The binder, an antibody Fv, covers a largely helical surface of a STAS domain-containing protein from Streptomyces and reaches into the adjoining loops. Every structure and binding outcome described here is computed, not measured.

Target sequence: MWVIRLWGDFDAHSIHVVERVSYEVLRSSVAPVVFDLRQVTFVNTALLNHLIALRLHRRVGLVGADRLMRLMIEVSGAALPVFVDLAAARSALSADEAPEA

Starting design: VH: DVQLQESGPSLVKPSQTLSLTCSVTGDSVSRNPYSWIRKFPGNRLEYMGYVDSRGSAFYNPSLKSRISITRDTSKNQYYLDLNSVTTEDTATYYCANGSLEYWGQGTLVTVSA VL: DIVLTQSPATLSVTPGNSVSLSCRASQSVGYGLHWYQQKSHESPRLLIKFADVLESGIPSRFSGSGSGTDFTLSINSVETEDFGMYFCQQSYDLPFTFGGGTKLEIK

Modelled complex:
């Protein structure tokens, strides 16, 4: 399981940093990806839209999604699970291990 | 080791609903997203949409409200319904996984009177 | 929608020579660009994912490069089995879109 920890503000102008990291992880591994949002101070639909596209390529989960982020996920209808912590995410995502490449 | 197989009619009359089934083996439609793509005469590919692991769907705006993608997790199948077809919907239809890495063999659907 | 423009439309080559196929996106897609081969009466076959990652089972004579808006598929020493259609596809934004294709044919 990969963990991508984000810190600070993310919007349409700054999302490219997240996109670059995400694609490098996808290029190097088939493992599930967890985004750790516990240190994020601002998000909008830019992050949500990135995660929506990314989850078609990998299993994606979230930790530390605040009330606004959880509401945006609910409204989108997208399958983006939110976990209470990294241990819960690891437990849930490891149950669906991909075959060795 | 994911395998996909399309099934359904090869001929549909204009104004009818085109209905296709994709059978999935080696993976679960309840755990991963699955897509429909079509290829028109002249080699133009169009992404039609997906159904995700929670049963939510995305539809290409080019198909507006004519398209429905659904699934049956107990059969490990997902479905395409395209309403009010015209001859312009004549194409080879493919099912594929979410990342478009695994594709079915495709099924040619002709829309003709 | 993000438009992908492939060039040339047709590329004639003698087996043994090397070729490059171009895909240009109407806006940046980062590394979210993939390459497929499709032969007559077959489904698309993924060759290159994420601009430059060779799919398992694909011969090493295939390689990809680029990011953002300009992408290249290279085939070193073309073999007779390589003739057919080649498509690029972006996964940066929904709906996913495909290029119009490049036909690789024997000279």
């Amino acid at each position: 399981m990969w963990v991508i920890r984000l810190w600070g503000d993310f919007d349409a102008h700054s999302i490219h940093v997240v996109e670059r990291v995400s694609y490098e992880v996808l290029r190097s591994s088939v493992a599930p990806v967890v985004f750790d949002l516990r240190q994020v101070t601002f998000v909008n639909t830019a992050l949500l839209n990135h995660l929506i596209a990314l989850r078609l390529h990998r299993r994606v989960g979230l930790v530390g999604a605040d009330r606004l982020m959880r509401l945006m996920i609910e409204v989108s209808g997208a399958a983006l699970p939110v976990f209470v912590d990294l241990a819960a995410a690891r437990s849930a995502l490891s149950a669906d291990e991909a075959p060795e490449a | 080791d994911v395998q996909l197989q399309e099934s359904g009619p090869s001929l549909v009359k204009p104004s009818q609903t085109l209905s296709l089934t994709c059978s999935v083996t080696g993976d679960s439609v309840s755990r991963n997203p699955y897509s429909w793509i079509r290829k028109f005469p002249g080699n133009r590919l169009e992404y039609m949409g997906y159904v995700d692991s929670r049963g939510s769907a995305f539809y290409n705006p080019s198909l507006k409200s004519r398209i429905s993608i659904t699934r049956d997790t107990s059969k490990n199948q997902y479905y395409l319904d395209l309403n009010s077809v015209t001859t312009e919907d004549t194409a080879t239809y493919y099912c594929a996984n979410g990342s478009l890495e695994y594709w079915g063999q495709g099924t040619l659907v002709t829309v003709s009177a | 929608d993000i438009v992908l423009t492939q060039s040339p439309a047709t590329l004639s080559v003698t087996p043994g020579n090397s070729v490059s196929l171009s895909c240009r996106a109407s806006q940046s897609v980062g590394y979210g660009l993939h390459w497929y081969q499709q032969k007559s009466h077959e489904s698309p076959r993924l060759l290159i994912k994420f601009a430059d990652v060779l799919e398992s089972g694909i011969p090493s004579r295939f390689s990809g490069s680029g990011s953002g808006t300009d992408f290249t598929l290279s085939i070193n020493s073309v073999e007779t089995e390589d003739f057919g259609m080649y498509f690029c596809q972006q996964s940066y934004d929904l709906p996913f879109t495909f290029g119009g294709g490049t036909k690789l044919e024997i000279k």

Numbering runs sequentially along each chain rather than following an antibody scheme. Binder residues are marked heavy or light, and unmarked residues belong to the target.

At the start, the heavy chain gathers around R55, L56 and the loop from G77 to A79. The light chain lies along the helix bearing E19, Y23 and R27, and also reaches L56 and H57. Each mutant is made from, and compared with, the working design, meaning the best so far.

Estimate whether heavy S99->G improves, impairs or maintains binding.

Result: Likely improves. This CDR-H3 serine packs against H57 and forms a backbone-to-backbone hydrogen bond with L56. Glycine gives up the packing but keeps the bond, which needs no side chain. The contacts alone do not explain the gain. This mutant becomes the working design.

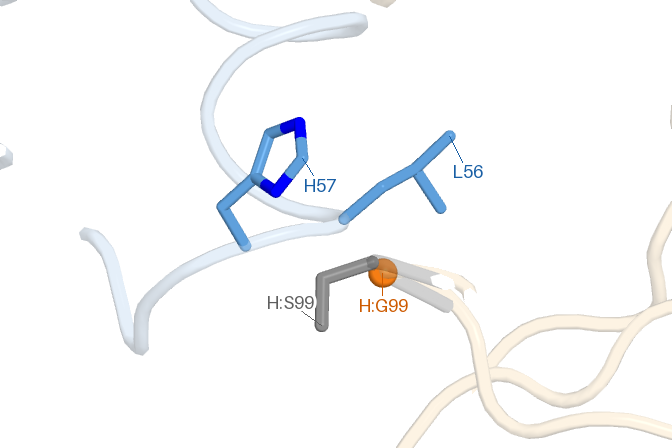
Heavy S99->G beside L56 and H57, with the old side chain gray, the new residue orange and target residues blue. Each close-up shows one of several predicted models, with close polar atoms joined by dashes; the text goes by what most predictions agree on, which may be fewer bonds.

Is binding gained or reduced with heavy G99->Y + light G32->D + light F50->I?

Result: Greatly reduced, by prediction, with no reliable pose. Two glycines acquire side chains, heavy 99 beside L56 and light 32 at the edge of Y23. Light F50 in CDR-L2 loses the ring that lies against Y23, L26, R27 and H57. Crowding or lost packing could be responsible, but the substitutions cannot be separated.

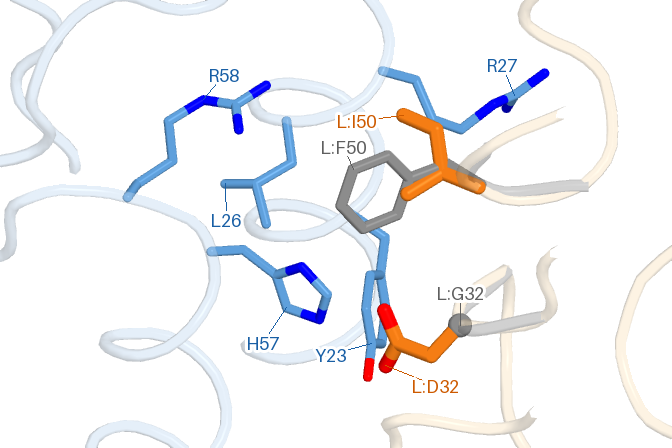
Light F50->I and light G32->D overlaid on the earlier pose, near Y23, L26, R27 and H57.

Does heavy G99->R leave the binder's affinity intact?

Result: No, predicted affinity drops sharply, and the complex cannot be modelled with confidence. Glycine's bond to L56 requires the two backbones to sit close together, and a long, charged arginine probably has no room there.

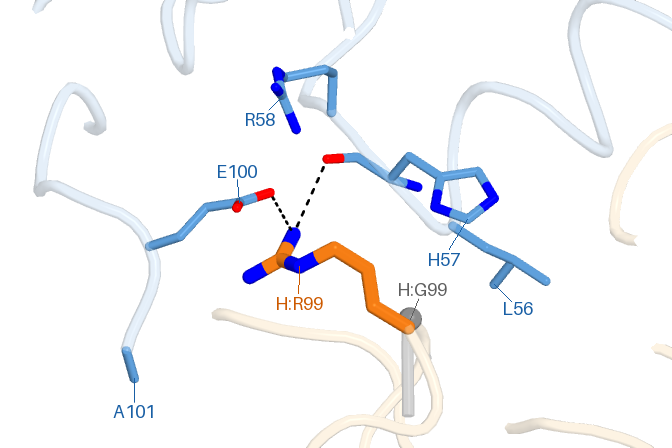
Heavy G99->R near L56, H57 and R58.

Would light D52->M be a step backward for this binder?

Result: Yes, computed binding worsens greatly, and no dependable pose emerges. This CDR-L2 aspartate forms a salt bridge with R27. Neutral methionine cannot replace it, which suggests that the charge pair helps anchor the light chain.

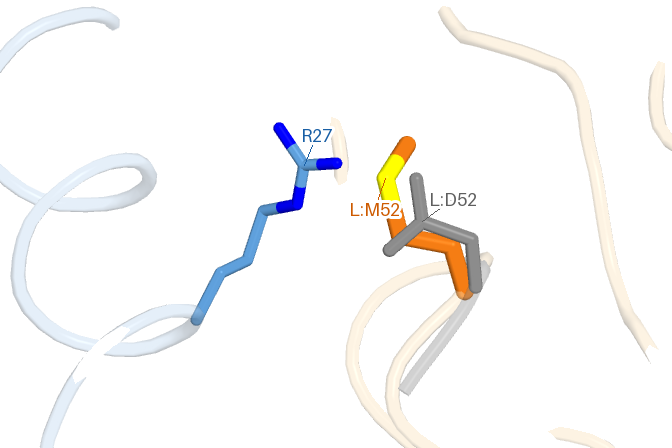
Light D52->M overlaid on the earlier pose, beside R27.

True or false: heavy R31->H + light G32->Y + light F96->Y would boost affinity for the target.

Result: False; predicted affinity goes far down. Heavy R31 in CDR-H1 hydrogen-bonds to the backbone of D96, despite lying near the like-charged R59, whereas histidine only grazes both. Light Y32 adds hydrogen bonds to the backbone of E19 and Y23, and light Y96 packs against L56 as phenylalanine does. New bonds do not guarantee a better design, though no single substitution can be blamed.

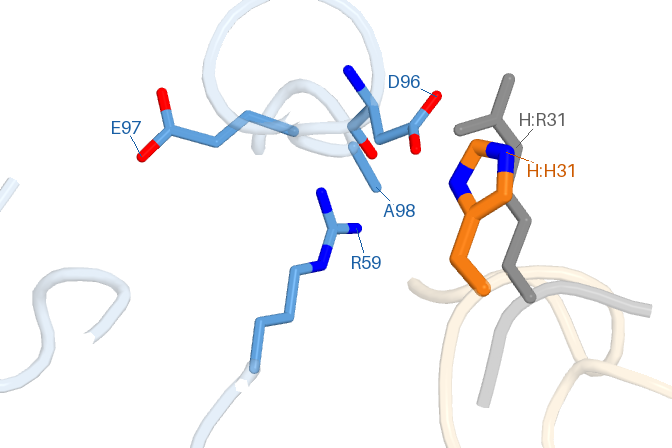
Heavy R31->H near R59 and D96.

How does binding shift, if at all, with heavy R31->N?

Result: It is predicted to shift downward. The shorter asparagine loses the bond to D96 and holds no lasting contact with the target. Arginine's reach seems to be worth more than any repulsion from R59 costs.

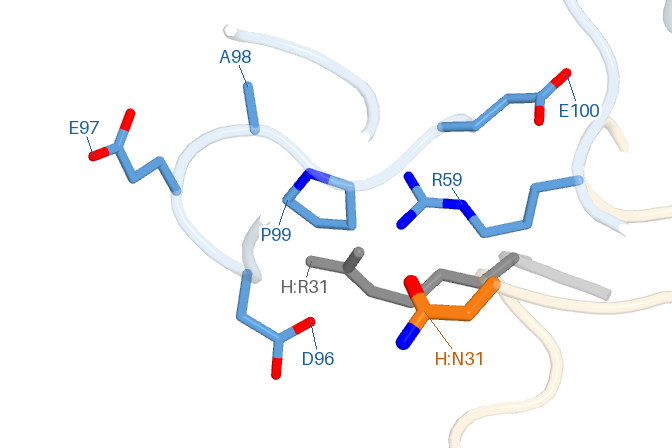
Heavy R31->N near R59, D96 and E97.

Estimate whether heavy G99->E improves, impairs or maintains binding.

Result: Likely impairs, and severely. The close backbone pairing with L56 gives way to an uncertain pose. Since glutamate fares as poorly as arginine, size is a more plausible cause than the sign of the charge.

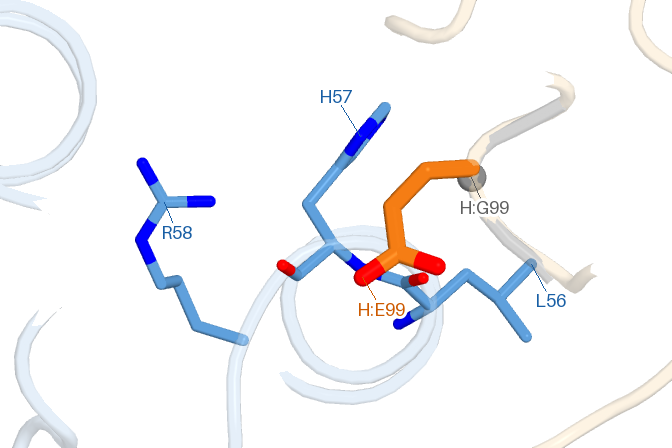
Heavy G99->E overlaid on the earlier pose, near L56, H57 and R58.

Is binding gained or reduced with heavy R31->L?

Result: Much reduced in the model. Leucine has no side-chain hydrogen-bond donor and merely brushes D96. Elsewhere, heavy Y50 stops packing against R55 and heavy D52 loses its salt bridge to it. That wider disturbance may be why leucine costs more than asparagine.

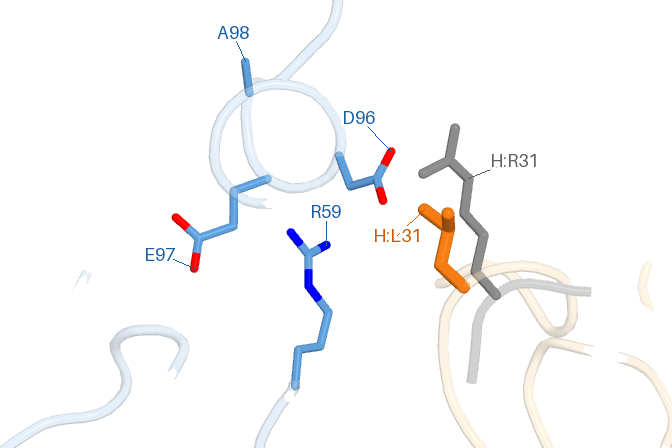
Heavy R31->L near R59, D96 and E97.

Does heavy D52->S + light V29->T + light S91->T leave affinity intact?

Result: No, expected affinity drops. Serine in CDR-H2 gives up aspartate's salt bridge with R55 and its hydrogen bond to the A79 backbone. Heavy Y50 also lets go of R55, although heavy R31 gains a backbone hydrogen bond with that residue. Light T91 still packs against H57 but no longer hydrogen-bonds to it, and light T29 loses valine's faint touch on Y23. The loosened hold on R55 is a plausible cause, but is not isolated here.

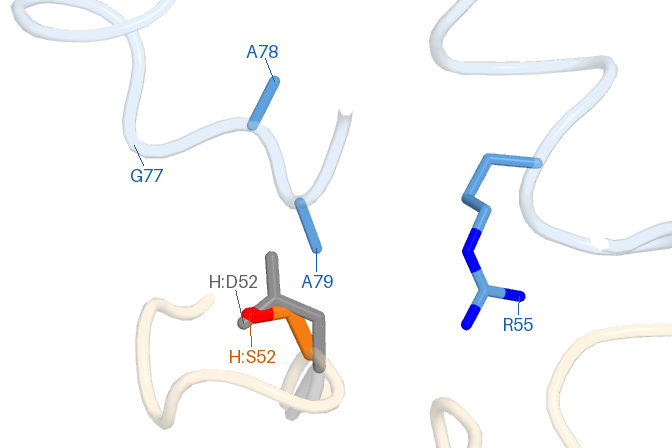
Heavy D52->S near R55, G77, A78 and A79.

Would heavy Y50->W be a step backward?

Result: Yes, modelled binding worsens greatly, leaving no trustworthy pose. This CDR-H2 tyrosine hydrogen-bonds to R55 while packing against R55 and L56. Tryptophan is bulkier and lacks the hydroxyl, so aromatic character alone appears insufficient.

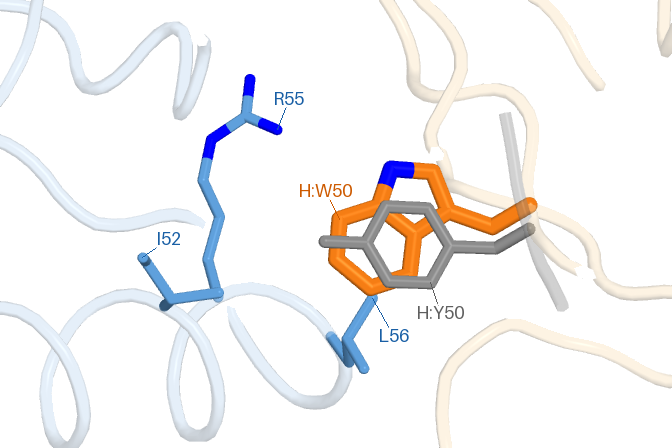
Heavy Y50->W near I52, R55 and L56.

True or false: light L94->G would boost affinity.

Result: False; predicted affinity falls steeply, and the pose becomes uncertain. This CDR-L3 leucine only skims I52 and L56, too little contact to explain the loss. Glycine may make the loop too flexible or leave a gap beside these hydrophobic residues.

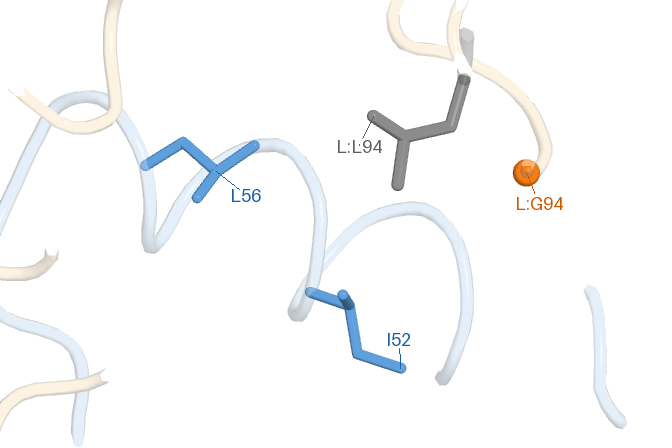
Light L94->G near I52 and L56.

How does binding shift, if at all, with light G32->K?

Result: It shifts far downward in the prediction, with no settled pose. This CDR-L1 glycine just touches Y23, and a long, charged lysine may crowd the interface. The mutants carrying aspartate or tyrosine here also fare badly, although they include other substitutions.

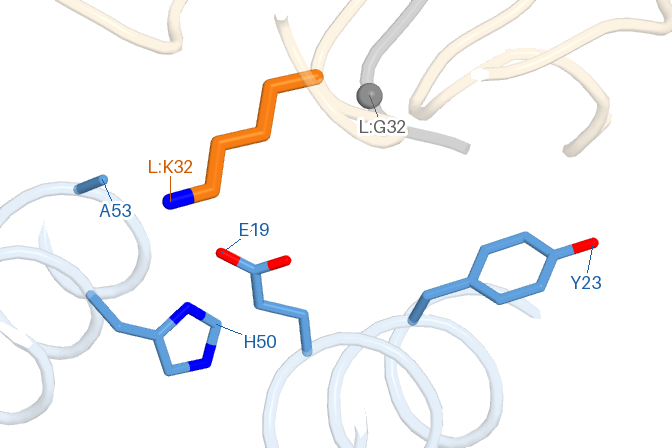
Light G32->K near E19, Y23, H50 and A53.

Estimate whether light Y92->R improves, impairs or maintains binding.

Result: Likely improves. The CDR-L3 tyrosine hydrogen-bonds to E19 and packs against E19 and Y23. Arginine forms a salt bridge with E19 instead, and matching that negative charge apparently outweighs the lost aromatic packing. This mutant becomes the working design.

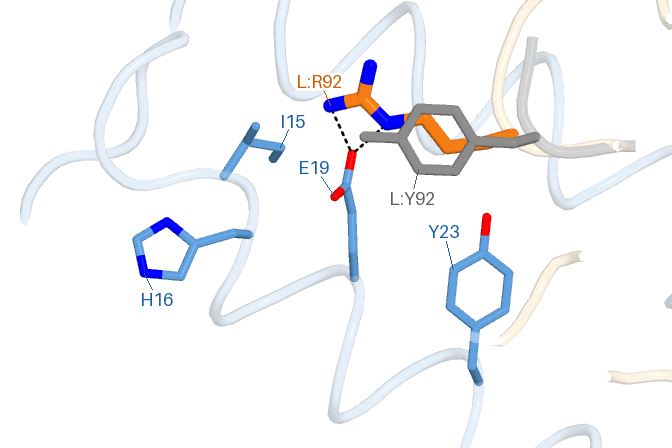
Light Y92->R near I15, H16, E19 and Y23.

Is binding gained or reduced with light V29->I?

Result: Neither; predicted binding is essentially unchanged. Both side chains are branched and hydrophobic, and both hardly reach Y23, so the extra carbon seems to add nothing. The working design keeps valine.

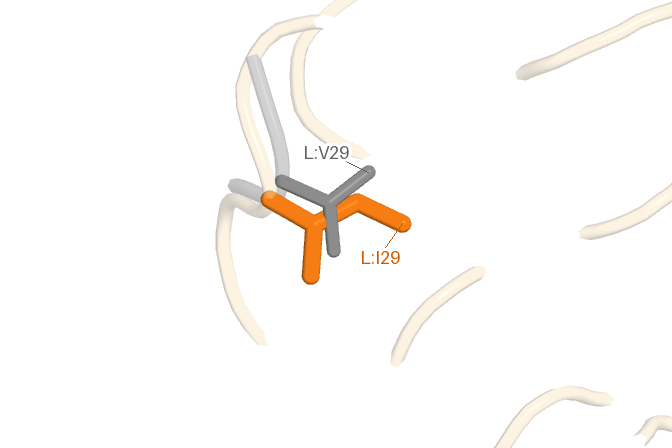
Light V29->I, with no target residue near enough to draw.

Does heavy G99->S leave affinity intact?

Result: Yes, computed affinity is about the same. Serine keeps the backbone bond with L56 and packs against H57 again, while light S91 stops doing so. Glycine's earlier advantage does not reappear in this background, so either small residue seems acceptable. The working design keeps glycine.

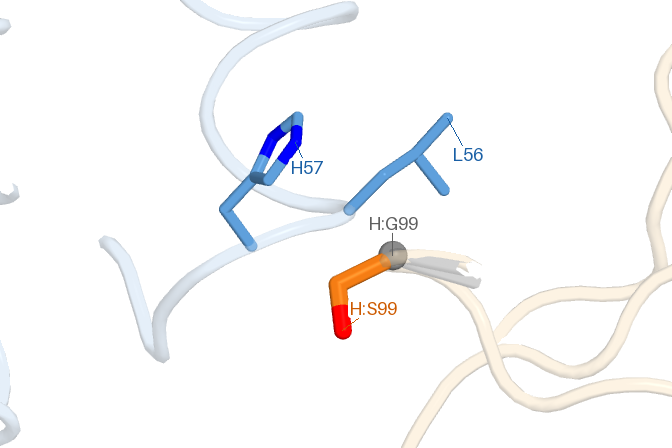
Heavy G99->S beside L56 and H57.

Would heavy G99->L + light G30->L + light D52->A be a step backward?

Result: Yes, predicted binding is far worse, and no convincing pose is found. The mutant adds bulk beside L56, enlarges a glycine bordering Y23 and removes the charge that pairs with R27. The changes at heavy 99 and light 52 echo earlier single-substitution losses, so light L30 cannot be judged.

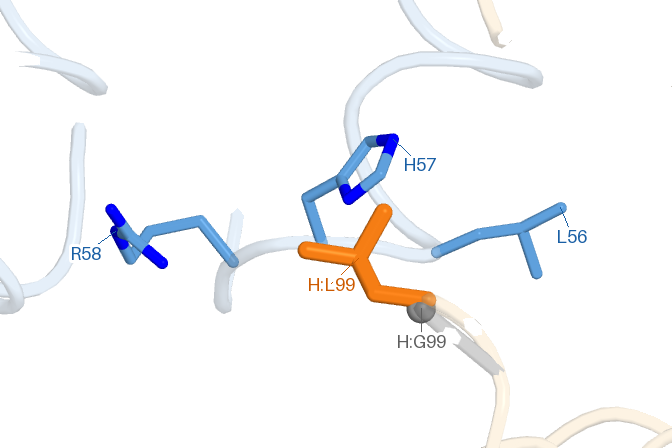
Heavy G99->L overlaid on the earlier pose, near L56, H57 and R58.

True or false: heavy R31->P + heavy G99->I + light S91->L would boost affinity.

Result: False; expected affinity goes far down, and the binder adopts a different pose. Heavy P31 keeps none of arginine's hold on D96. Heavy I99 leaves L56 to pack against L71 and V75, while light L91 leaves H57 and grazes F42, L68 and M72. Together, the substitutions seem incompatible with the original fit, and the new hydrophobic contacts do not compensate.

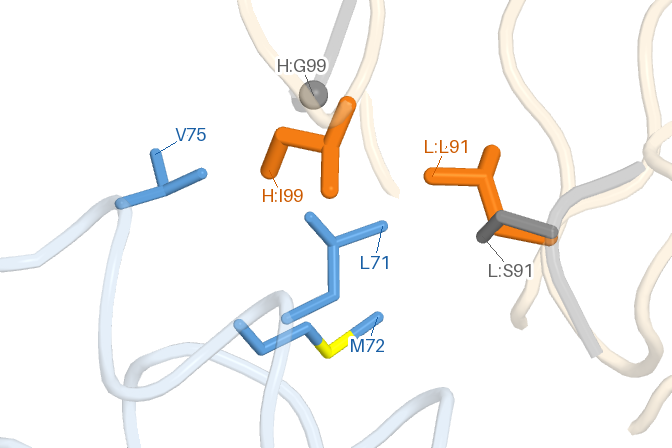
Heavy G99->I and light S91->L near L71, M72 and V75, with the earlier binder overlaid on this mutant's pose.

How does binding shift, if at all, with heavy N32->D + light G30->S + light Y31->L?

Result: It is predicted to shift upward. In CDR-L1, light L31 keeps tyrosine's packing against Y23 and R27 and extends it to R20 and E24. Light S30 rests against Y23, which glycine only brushes. Heavy D32 has no lasting target contact, whereas asparagine just reaches R59. Broader coverage of the helix may explain the gain, but the credit belongs to the set, and all three substitutions are kept.

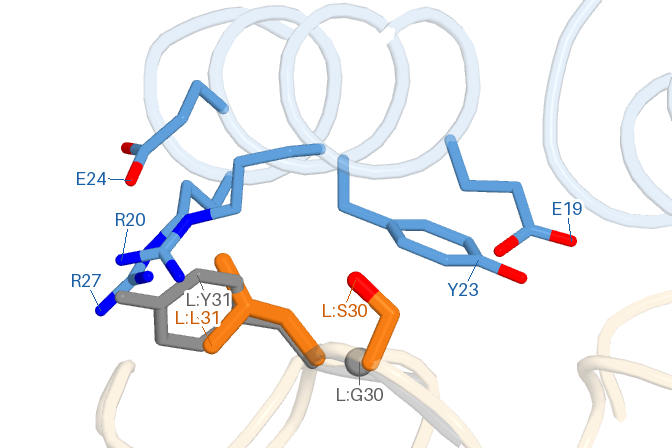
Light Y31->L and light G30->S near R20, Y23, E24 and R27.

This mutant is the best design overall. It carries heavy N32->D + heavy S99->G + light G30->S + light Y31->L + light Y92->R, has a confidently modelled interface, and is predicted to bind far better than the start.

Final design: VH: DVQLQESGPSLVKPSQTLSLTCSVTGDSVSRDPYSWIRKFPGNRLEYMGYVDSRGSAFYNPSLKSRISITRDTSKNQYYLDLNSVTTEDTATYYCANGGLEYWGQGTLVTVSA VL: DIVLTQSPATLSVTPGNSVSLSCRASQSVSLGLHWYQQKSHESPRLLIKFADVLESGIPSRFSGSGSGTDFTLSINSVETEDFGMYFCQQSRDLPFTFGGGTKLEIK

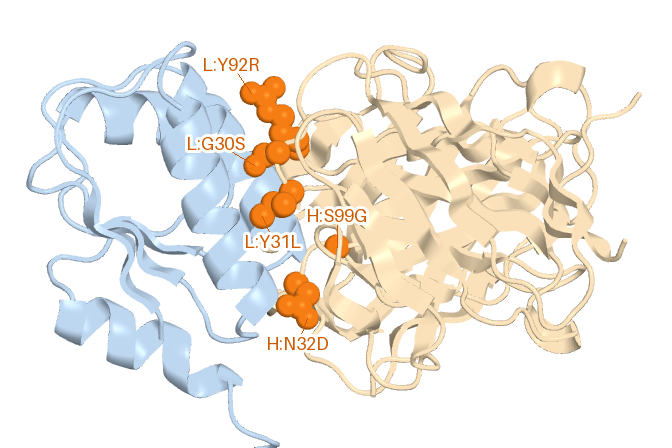
The final complex, with the target pale blue, the binder pale orange and side chains that differ from the start as orange spheres.

Against this target, the predictions favor complementary charges: arginine at light 92 for E19, aspartate at light 52 for R27 and, on less direct evidence, aspartate at heavy 52 for R55. They favor tyrosine at heavy 50 against R55 and L56, glycine or serine at heavy 99 beside the L56 backbone, and a long arginine at heavy 31 reaching D96.

The best model also covers the Y23 helix with light S30, L31 and F50, hydrogen-bonds to H57 through light S91, and flanks L56 with heavy P33 and light F96, though none of these is tested alone. The predictions argue against large side chains at heavy 99 or light 32, tryptophan at heavy 50, shortening heavy R31, neutralizing light D52 and replacing light L94 with glycine.